User: The target is a DUF211 domain-containing protein from unclassified Candidatus Bathyarchaeota.

Target sequence: MGKQRPQLSKVVLDVLKPHRPSVVELGKALSQLPGVLSINITLGEVDVDTESVKITIEGNGLNYEEIEKTIKRFGAAIHSIDEVIYS

Starting antibody Fv, numbered sequentially along each chain: VH: EVQLVESGGGLVQPGGSLRLSCAASGFTFSSSDMSWVRQAPGKGPEWVANINKDGGETHYVDSVKGRFTISRDNAKNSLYLQMNSLRAEDTAVYYCARLYLKISAFQYWGQGTLVTVSS VL: DIQMTQSPSSLSASVGDRVTVTCRASEFIFYNVNWYQQKPGKAPKVLIYAAHILRSGVPSRFSGSGSGTDFTLTISSLQPEDFATYYCQQGLNYRITFGQGTKLEIK

In silico complex, binder last:
């Protein structure tokens, strides 16, 4: 039996996305990932082709690779990881 | 239609000064971050300076710090670059560009104004 | 500063060819690369934001890919008007840097 170790429990991402699909659709997709307990998406700057968003994901045993893959599937691009918590 | 029109380029001797101007139209200038980007003959672009929308934050490439000053006048929809202590390596076409700050992309560029620094 | 290294420096290709240009960042930049096209006597024009987001009005034959340090611009079926020099540019921070360029010549 392996030891219990801290797991990824919070990540804050700065993300650039095309206007479609919407932040509502992105939030729904992220909320369906294993371990996710809450999603907050705050709209920042909106430009002709793109919009920036801050995505806060909280949960237990979050999988960063699946989060990144979902974001990329929506045509979006991670600018930076602004916060991580393991607990 | 977005337009950026640079002026003020010319021939100047080393150690001299020039002031570049950029007249902007077709977008809300006072809500936009702006940049100067230069391109020496036969070379790729080189970022020179940024200024945020209200003028409170500026950044410069190291090679021009202390010699160049970026400024803006939002009432006149104008961007400026004061260039002092010019050197031969400052010879380039200077472009005014609208910066999409989040990703640091230059969305719109002017036609450029040529600065030649030579004896 | 973050160095952006493009490859190749130049290439020749025929109309209809698939063309690939690469760009390597000297450090991890997530997706923060922009791609530009420059024709002789003109200012550069941004084609692609943030590695893979196509600017509106840019033909769909242009695409971008990559993350981290290695990035690719692809033209899926080269057209005569695609003769130009292409630049990558890192957009991670305010100390903006460009690659040295790739000159594309059409046979």
């Amino acid at each position: 039996m392996g030891k219990q170790r801290p797991q990824l429990s919070k990540v804050v991402l700065d993300v650039l996305k095309p206007h479609r699909p919407s932040v509502v659709e992105l939030g729904k997709a992220l909320s369906q990932l294993p371990g996710v307990l809450s999603i907050n998406i705050t709209l920042g700057e909106v430009d002709v082709d793109t919009e920036s968003v801050k995505i806060t994901i909280e949960g237990n045993g979050l999988n960063y690779e699946e989060i990144e893959k979902t974001i990329k599937r929506f045509g979006a691009a991670i600018h930076s990881i602004d916060e991580v918590i393991y607990s | 239609e977005v337009q950026l029109v640079e002026s003020g380029g010319g021939l100047v001797q080393p150690g001299g000064s020039l002031r570049l101007s950029c007249a902007a139209s077709g977008f809300t200038f006072s809500s936009s971050d702006m940049s100067w980007v230069r391109q020496a003959p036969g070379k790729g672009p080189e970022w020179v300076a940024n200024i945020n929308k209200d003028g409170g934050e500026t950044h410069y490439v190291d090679s021009v710090k202390g010699r160049f000053t970026i400024s803006r006048d939002n009432a006149k929809n104008s961007l400026y670059l004061q260039m002092n202590s010019l050197r031969a390596e400052d010879t380039a076409v200077y472009y005014c560009a609208r910066l999409y700050l989040k990703i640091s992309a230059f969305q719109y560029w002017g036609q450029g104004t040529l600065v030649t620094v030579s004896s | 500063d973050i160095q952006m290294t493009q490859s190749p420096s130049s290439l020749s290709a025929s109309v209809g060819d698939r063309v690939t240009v690469t760009c390597r960042a000297s450090e991890f930049i997530f997706y923060n690369v922009n791609w530009y096209q420059q024709k002789p006597g003109k200012a550069p024009k941004v084609l692609i934001y943030a590695a893979h987001i196509l600017r509106s009005g840019v033909p769909s034959r242009f695409s971008g890919s990559g993350s981290g340090t290695d990035f690719t611009l692809t033209i899926s079926s080269l057209q005569p008007e695609d003769f130009a020099t292409y630049y990558c540019q890192q957009g991670l921070n305010y100390r903006i840097t460009f690659g040295q360029g790739t000159k594309l010549e059409i046979k």

All structures and effects on binding here are computed predictions, not measurements. What does light-chain Y31H do in the first round?

Advisor: Light-chain Y31, in CDR-L1, hydrogen-bonds to target E68 and rests against A77 and I78. Predicted binding is weaker with histidine. It keeps the target A77 contact and bonds to the I78 backbone, but loses the E68 bond, probably because it is too short.

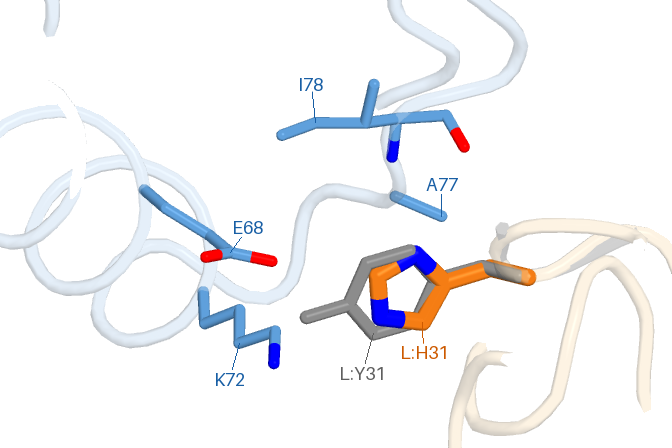
Light-chain Y31H, with the old side chain gray, the new one orange, and target E68, K72, A77 and I78 blue. Throughout, dashed lines are the polar contacts of just the one model drawn; the text goes by what most predictions agree on, which may be fewer bonds.

User: What about light-chain N32R?

Advisor: This CDR-L1 asparagine lies against target H79 and hydrogen-bonds to both its backbone and its side chain. The edit is predicted to destabilize the complex greatly. No reliable bound structure emerges, though a long, charged arginine plausibly cannot reproduce the small amide's paired bonds.

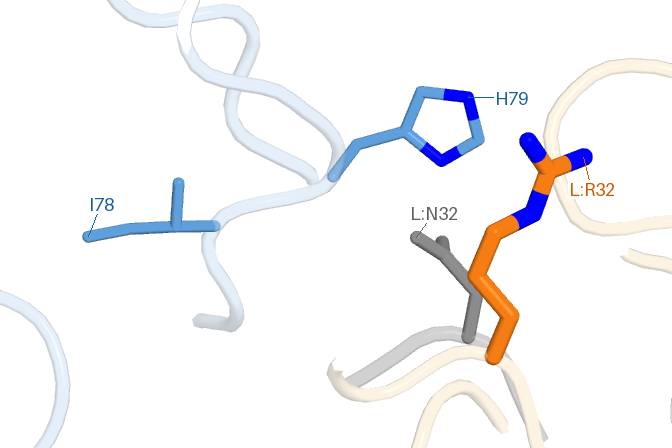
Light-chain N32R beside target I78 and H79.

User: And light-chain F30L+H52N?

Advisor: Light-chain F30, in CDR-L1, covers target I78, H79, S80 and I81. Light-chain H52, in CDR-L2, bonds to the target A76 backbone and touches A77. The pair gives a large predicted loss. Leucine contacts only target S80, while asparagine keeps the A76 bond without the A77 packing. Elsewhere, heavy-chain K102 meets target H79, and light-chain S56 loses a bond to target D49. This round alone cannot assign blame.

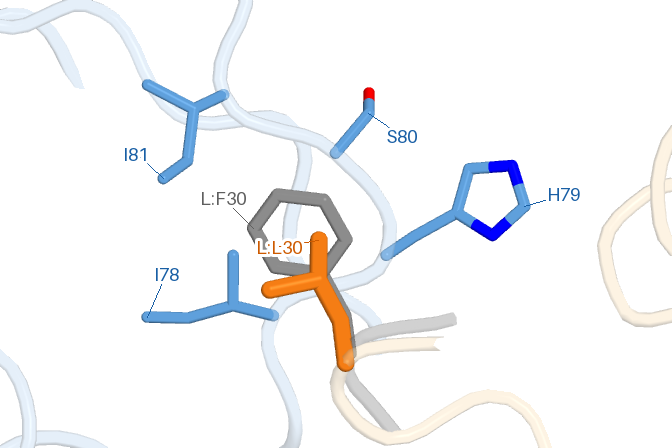
Light-chain F30L beside target I78, H79, S80 and I81.

User: How does heavy-chain Q107W + light-chain R55H fare?

Advisor: Heavy-chain Q107, in CDR-H3, hydrogen-bonds to target D47, and light-chain R55, in CDR-L2, grazes target D49. The predicted effect is strongly negative, and the binding geometry is uncertain. Removing a bonding amide and a positive charge beside this acidic loop could both hurt.

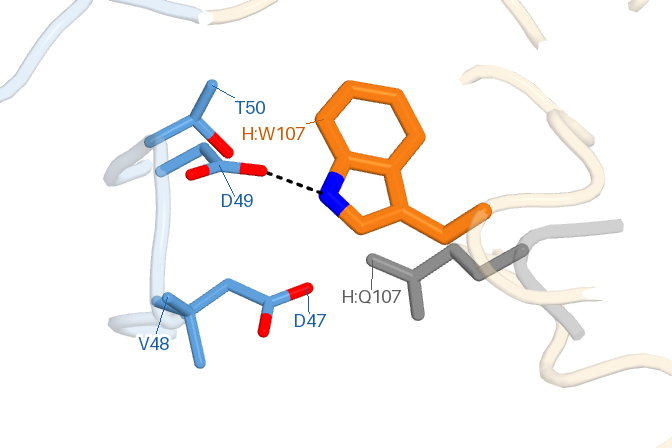
Heavy-chain Q107W near target D47, V48, D49 and T50.

User: What does light-chain F30L do alone?

Advisor: The running best is still the starting design, where this phenylalanine spans target I78 through I81. Leucine is predicted to stabilize the complex, and the edit is carried forward. It contacts only target S80, so the amount of contact does not explain the gain. The comparison also points to light-chain H52N as the harmful half of the earlier pair.

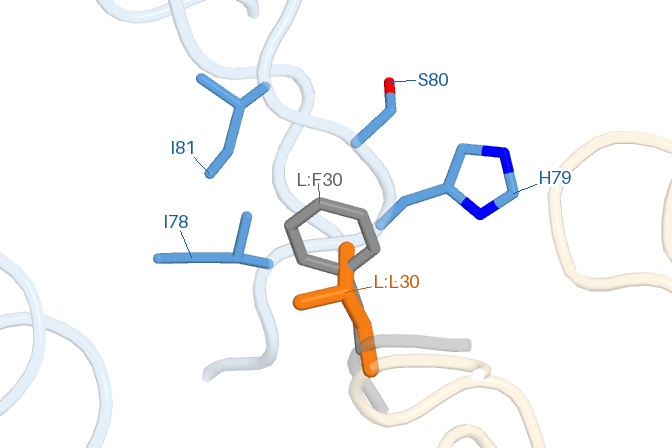
Light-chain F30L with target I78, H79, S80 and I81.

User: What happens with light-chain Y31S+H52N?

Advisor: The tyrosine bonds to target E68, the histidine bonds to the target A76 backbone, and both lean on A77. Predicted binding is much weaker than for the running best. Both replacements only skim the target around K72 and A77, and neither bond survives, suggesting that they are too small for this surface.

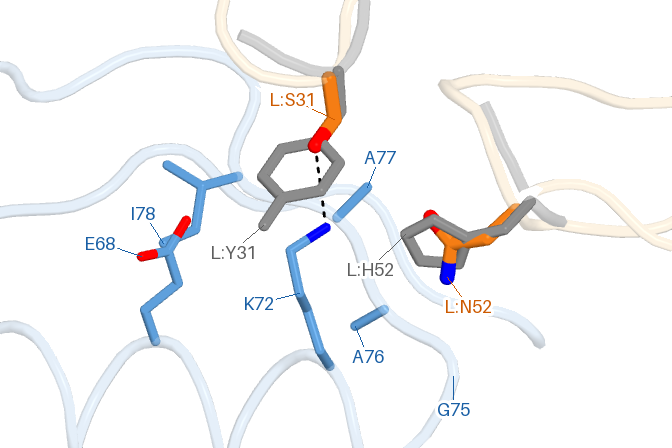
Light-chain Y31S+H52N near target E68, K72, G75, A76, A77 and I78.

User: How about heavy-chain K102L?

Advisor: In the running best, this CDR-H3 lysine sits against target S52. The edit is predicted to be deleterious, although leucine touches target L16, S52 and H79. Charge may matter more than added packing, since the lysine forms a salt bridge with target D14 in the starting design.

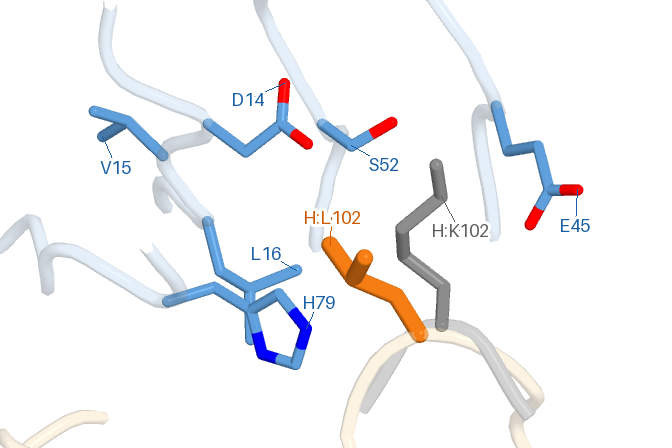
Heavy-chain K102L among target D14, L16, S52 and H79.

User: What follows from light-chain N32P?

Advisor: The asparagine holds target H79 through its backbone and side chain. Proline brings a large predicted loss, with no trustworthy placement of the antibody. It cannot donate hydrogen bonds and may also distort CDR-L1.

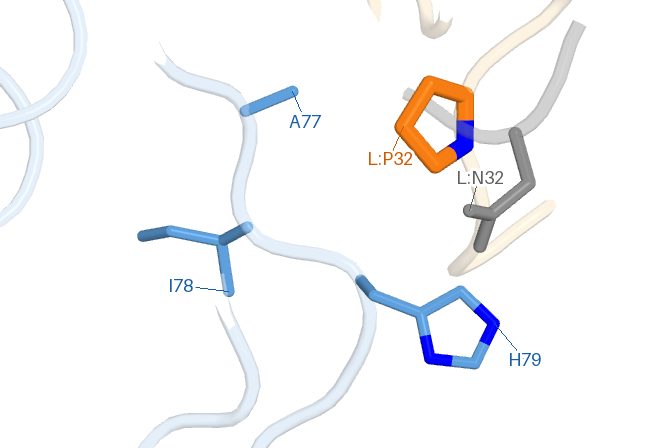
Light-chain N32P near target A77, I78 and H79.

User: And light-chain Y31S+N32R?

Advisor: The original neighbors bond to target E68 and H79, respectively. Replacing both is predicted to be highly deleterious. Serine only brushes target A77 and I78. Arginine keeps the packing and backbone bond at target H79, but not the side-chain bond. The missing bonds to E68 and the H79 ring may both contribute.

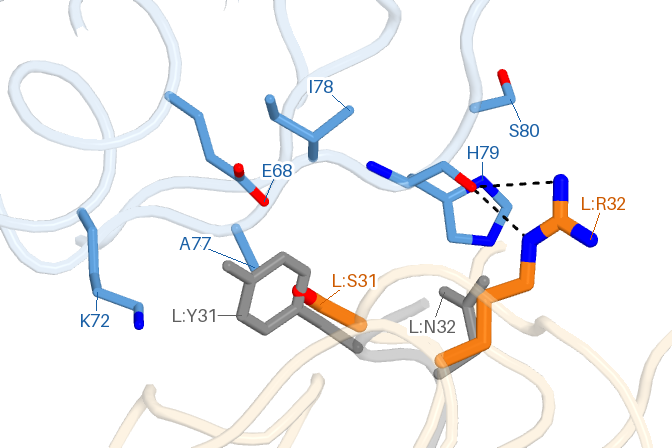
Light-chain Y31S+N32R with target E68, A77, I78 and H79.

User: What does light-chain Y31M change?

Advisor: Tyrosine offers its hydroxyl to target E68 while lying on A77 and I78. With methionine, predicted binding is far weaker. It reaches target E68, K72 and A77 but makes no hydrogen bond and leaves I78, so hydrophobic reach alone seems insufficient.

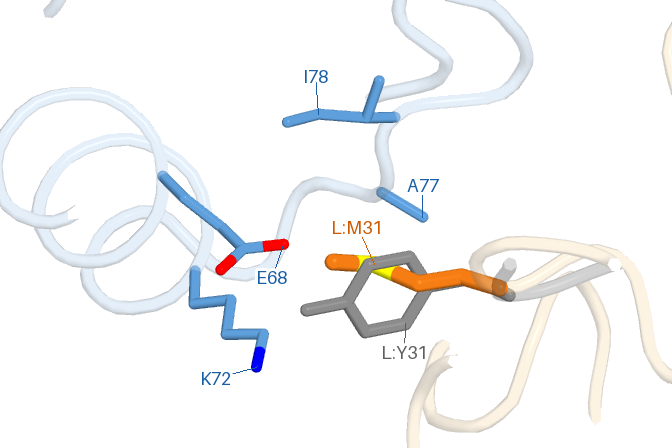
Light-chain Y31M beside target E68, K72, A77 and I78.

User: What about heavy-chain Y100F+K102F?

Advisor: In the running best, these CDR-H3 residues contact target D47 and S52, respectively. The pair is predicted to destabilize the complex severely. Heavy-chain F100 touches target L16, E45, D47 and T50, and heavy-chain F102 touches target D14, V15, L16, S52 and H79. Covering acidic groups with nonpolar rings may cost more than the packing returns, though neither edit is isolated.

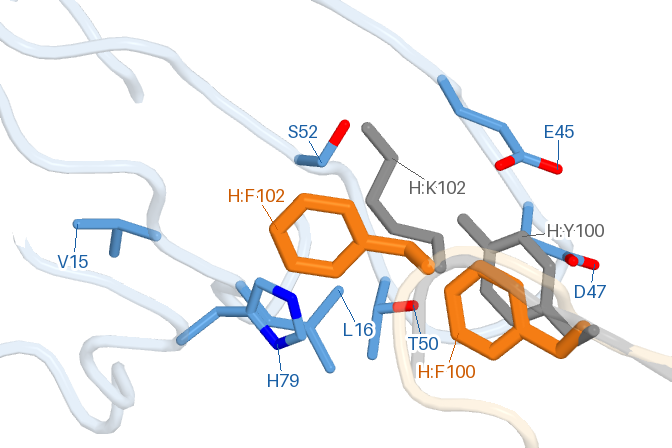
Heavy-chain Y100F+K102F among target L16, E45, D47, T50, S52 and H79.

User: How does light-chain Y31N+Y49F turn out?

Advisor: Light-chain Y31 bonds to target E68, while light-chain Y49, in the framework, touches and bonds to target D49. The result is a large predicted loss. Asparagine bonds to the target I78 backbone, and phenylalanine rests on target D49 and T50. Light-chain L30 gains contact with target I78, and light-chain I53 with target A76 and A77. These additions apparently cannot offset losing both hydroxyl bonds to acids.

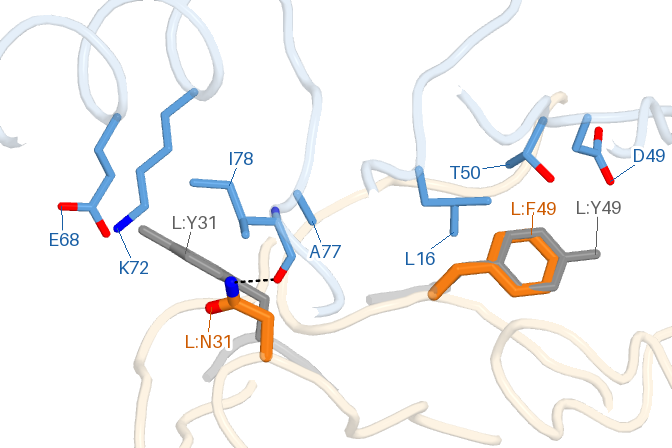
Light-chain Y31N+Y49F near target D49, T50, E68, A77 and I78.

User: And heavy-chain S32Y?

Advisor: This CDR-H1 serine has no consistent contact with the target. The edit is predicted to be neutral, so the running best stands. Tyrosine grazes target D47, and heavy-chain L101 picks up target E45. The position may be too peripheral to matter much.

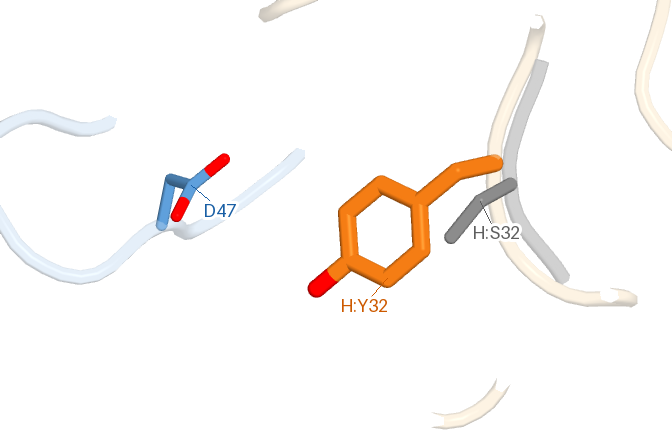
Heavy-chain S32Y near target D47.

User: What does light-chain L30Y do?

Advisor: The leucine rests against target S80. Tyrosine has a strongly negative predicted effect, and the complex is too uncertain to read contacts from. Taken with the phenylalanine comparison, this suggests that a bulky ring fits poorly here.

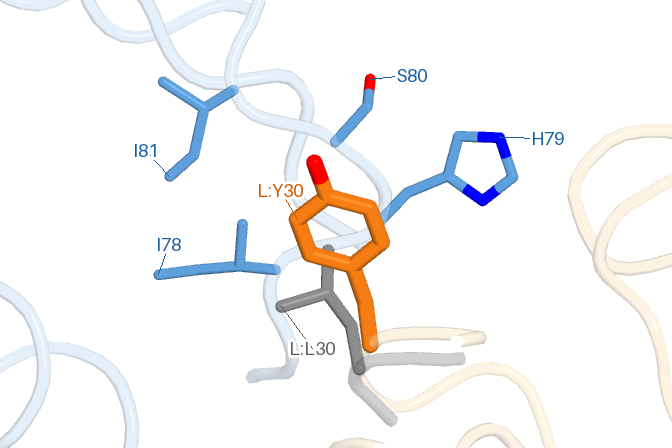
Light-chain L30Y beside target I78, H79, S80 and I81.

User: How about heavy-chain Y100S + light-chain S56I?

Advisor: Heavy-chain Y100 lies against target D47, and light-chain S56, in CDR-L2, bonds through its backbone to target D49. Predicted binding is stronger, and both edits join the running best. The new serine hardly reaches target D47, while isoleucine keeps the backbone bond and adds packing against target D49. Heavy-chain L101 gains contact with target E45 and a backbone bond to target D47, and heavy-chain K102 meets target L16. Removing the ring may let CDR-H3 settle closer, but either edit could supply the gain.

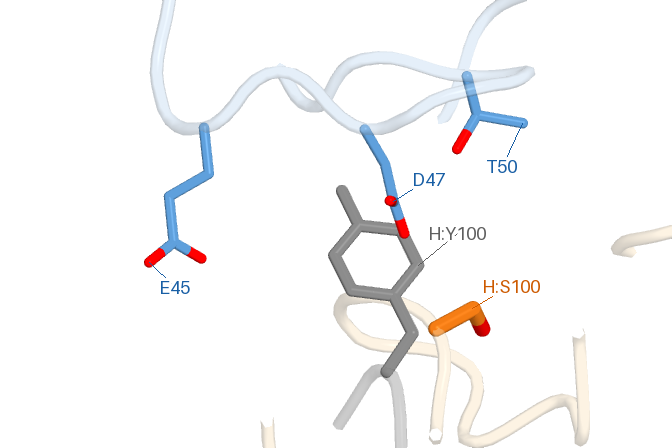
Heavy-chain Y100S near target E45, D47 and T50.

User: What happens with light-chain L30F in this background?

Advisor: Leucine now only skims target I78, H79 and S80. Restoring phenylalanine gives a large predicted loss, even though it again covers target I78 through I81. The contacts do not explain this, but the ring may hinder how its neighbors sit.

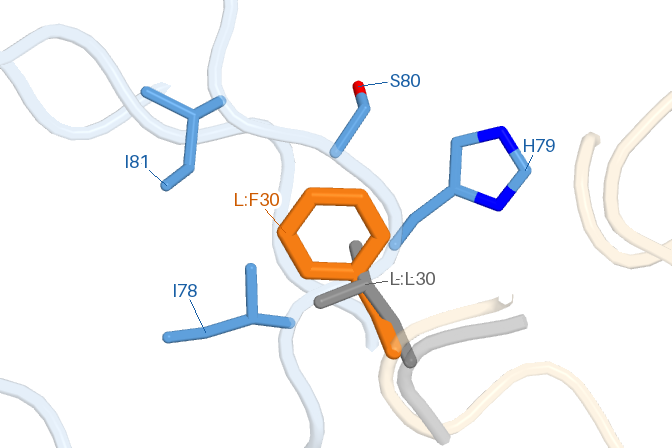
Light-chain L30F with target I78, H79, S80 and I81.

User: And light-chain L30N?

Advisor: The leucine has the same light contact with target I78, H79 and S80. Asparagine is predicted to be strongly deleterious. It grazes target I78 and H79, while light-chain N32 loses both bonds to target H79 and heavy-chain K102 loses its packing against target D14. A medium-sized nonpolar side chain here may help position the surrounding interface.

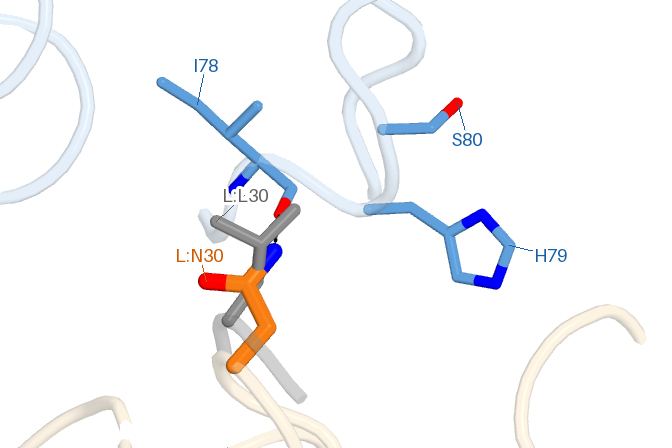
Light-chain L30N beside target I78, H79 and S80.

User: Which design is best overall?

Advisor: It carries heavy-chain Y100S and light-chain F30L+S56I. Its predicted binding is far stronger than the starting design's, and its interface is modelled with confidence.

Final sequence: VH: EVQLVESGGGLVQPGGSLRLSCAASGFTFSSSDMSWVRQAPGKGPEWVANINKDGGETHYVDSVKGRFTISRDNAKNSLYLQMNSLRAEDTAVYYCARLSLKISAFQYWGQGTLVTVSS VL: DIQMTQSPSSLSASVGDRVTVTCRASEFILYNVNWYQQKPGKAPKVLIYAAHILRIGVPSRFSGSGSGTDFTLTISSLQPEDFATYYCQQGLNYRITFGQGTKLEIK

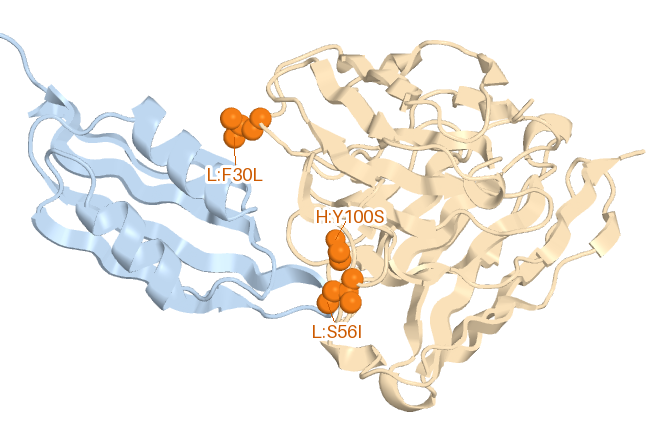
The whole final complex, with the target pale blue, the binder pale orange and the side chains that differ from the start as orange spheres.

User: What does this target want from a binder?

Advisor: The predictions favor well-placed polar groups along target A76 to H79 and the nearby helix. Light-chain Y31 supplies a ring for target A77 and I78 and a hydroxyl for E68. Light-chain N32 supplies a compact amide for target H79, and light-chain H52 bonds to the target A76 backbone while covering A77.

The target's other acidic sites also have polar partners in the model. Target D14 pairs with heavy-chain K102, target D47 with heavy-chain R98, Q107 and the L101 backbone, and target D49 with light-chain Y49 and the I56 backbone, with R55 alongside. Heavy-chain I103 and light-chain I53 give target L16 nonpolar cover. Of these supporting residues, only heavy-chain K102 is edited alone, so the other roles are less certain.

The predictions prefer leucine at light-chain position 30 to aromatic rings or asparagine, and favor a small serine at heavy-chain 100 together with isoleucine at light-chain 56. They argue against shortening light-chain Y31, putting arginine or proline at light-chain 32, or trading hydrogen bonds and charge for hydrophobic bulk, even when that bulk touches more of the target.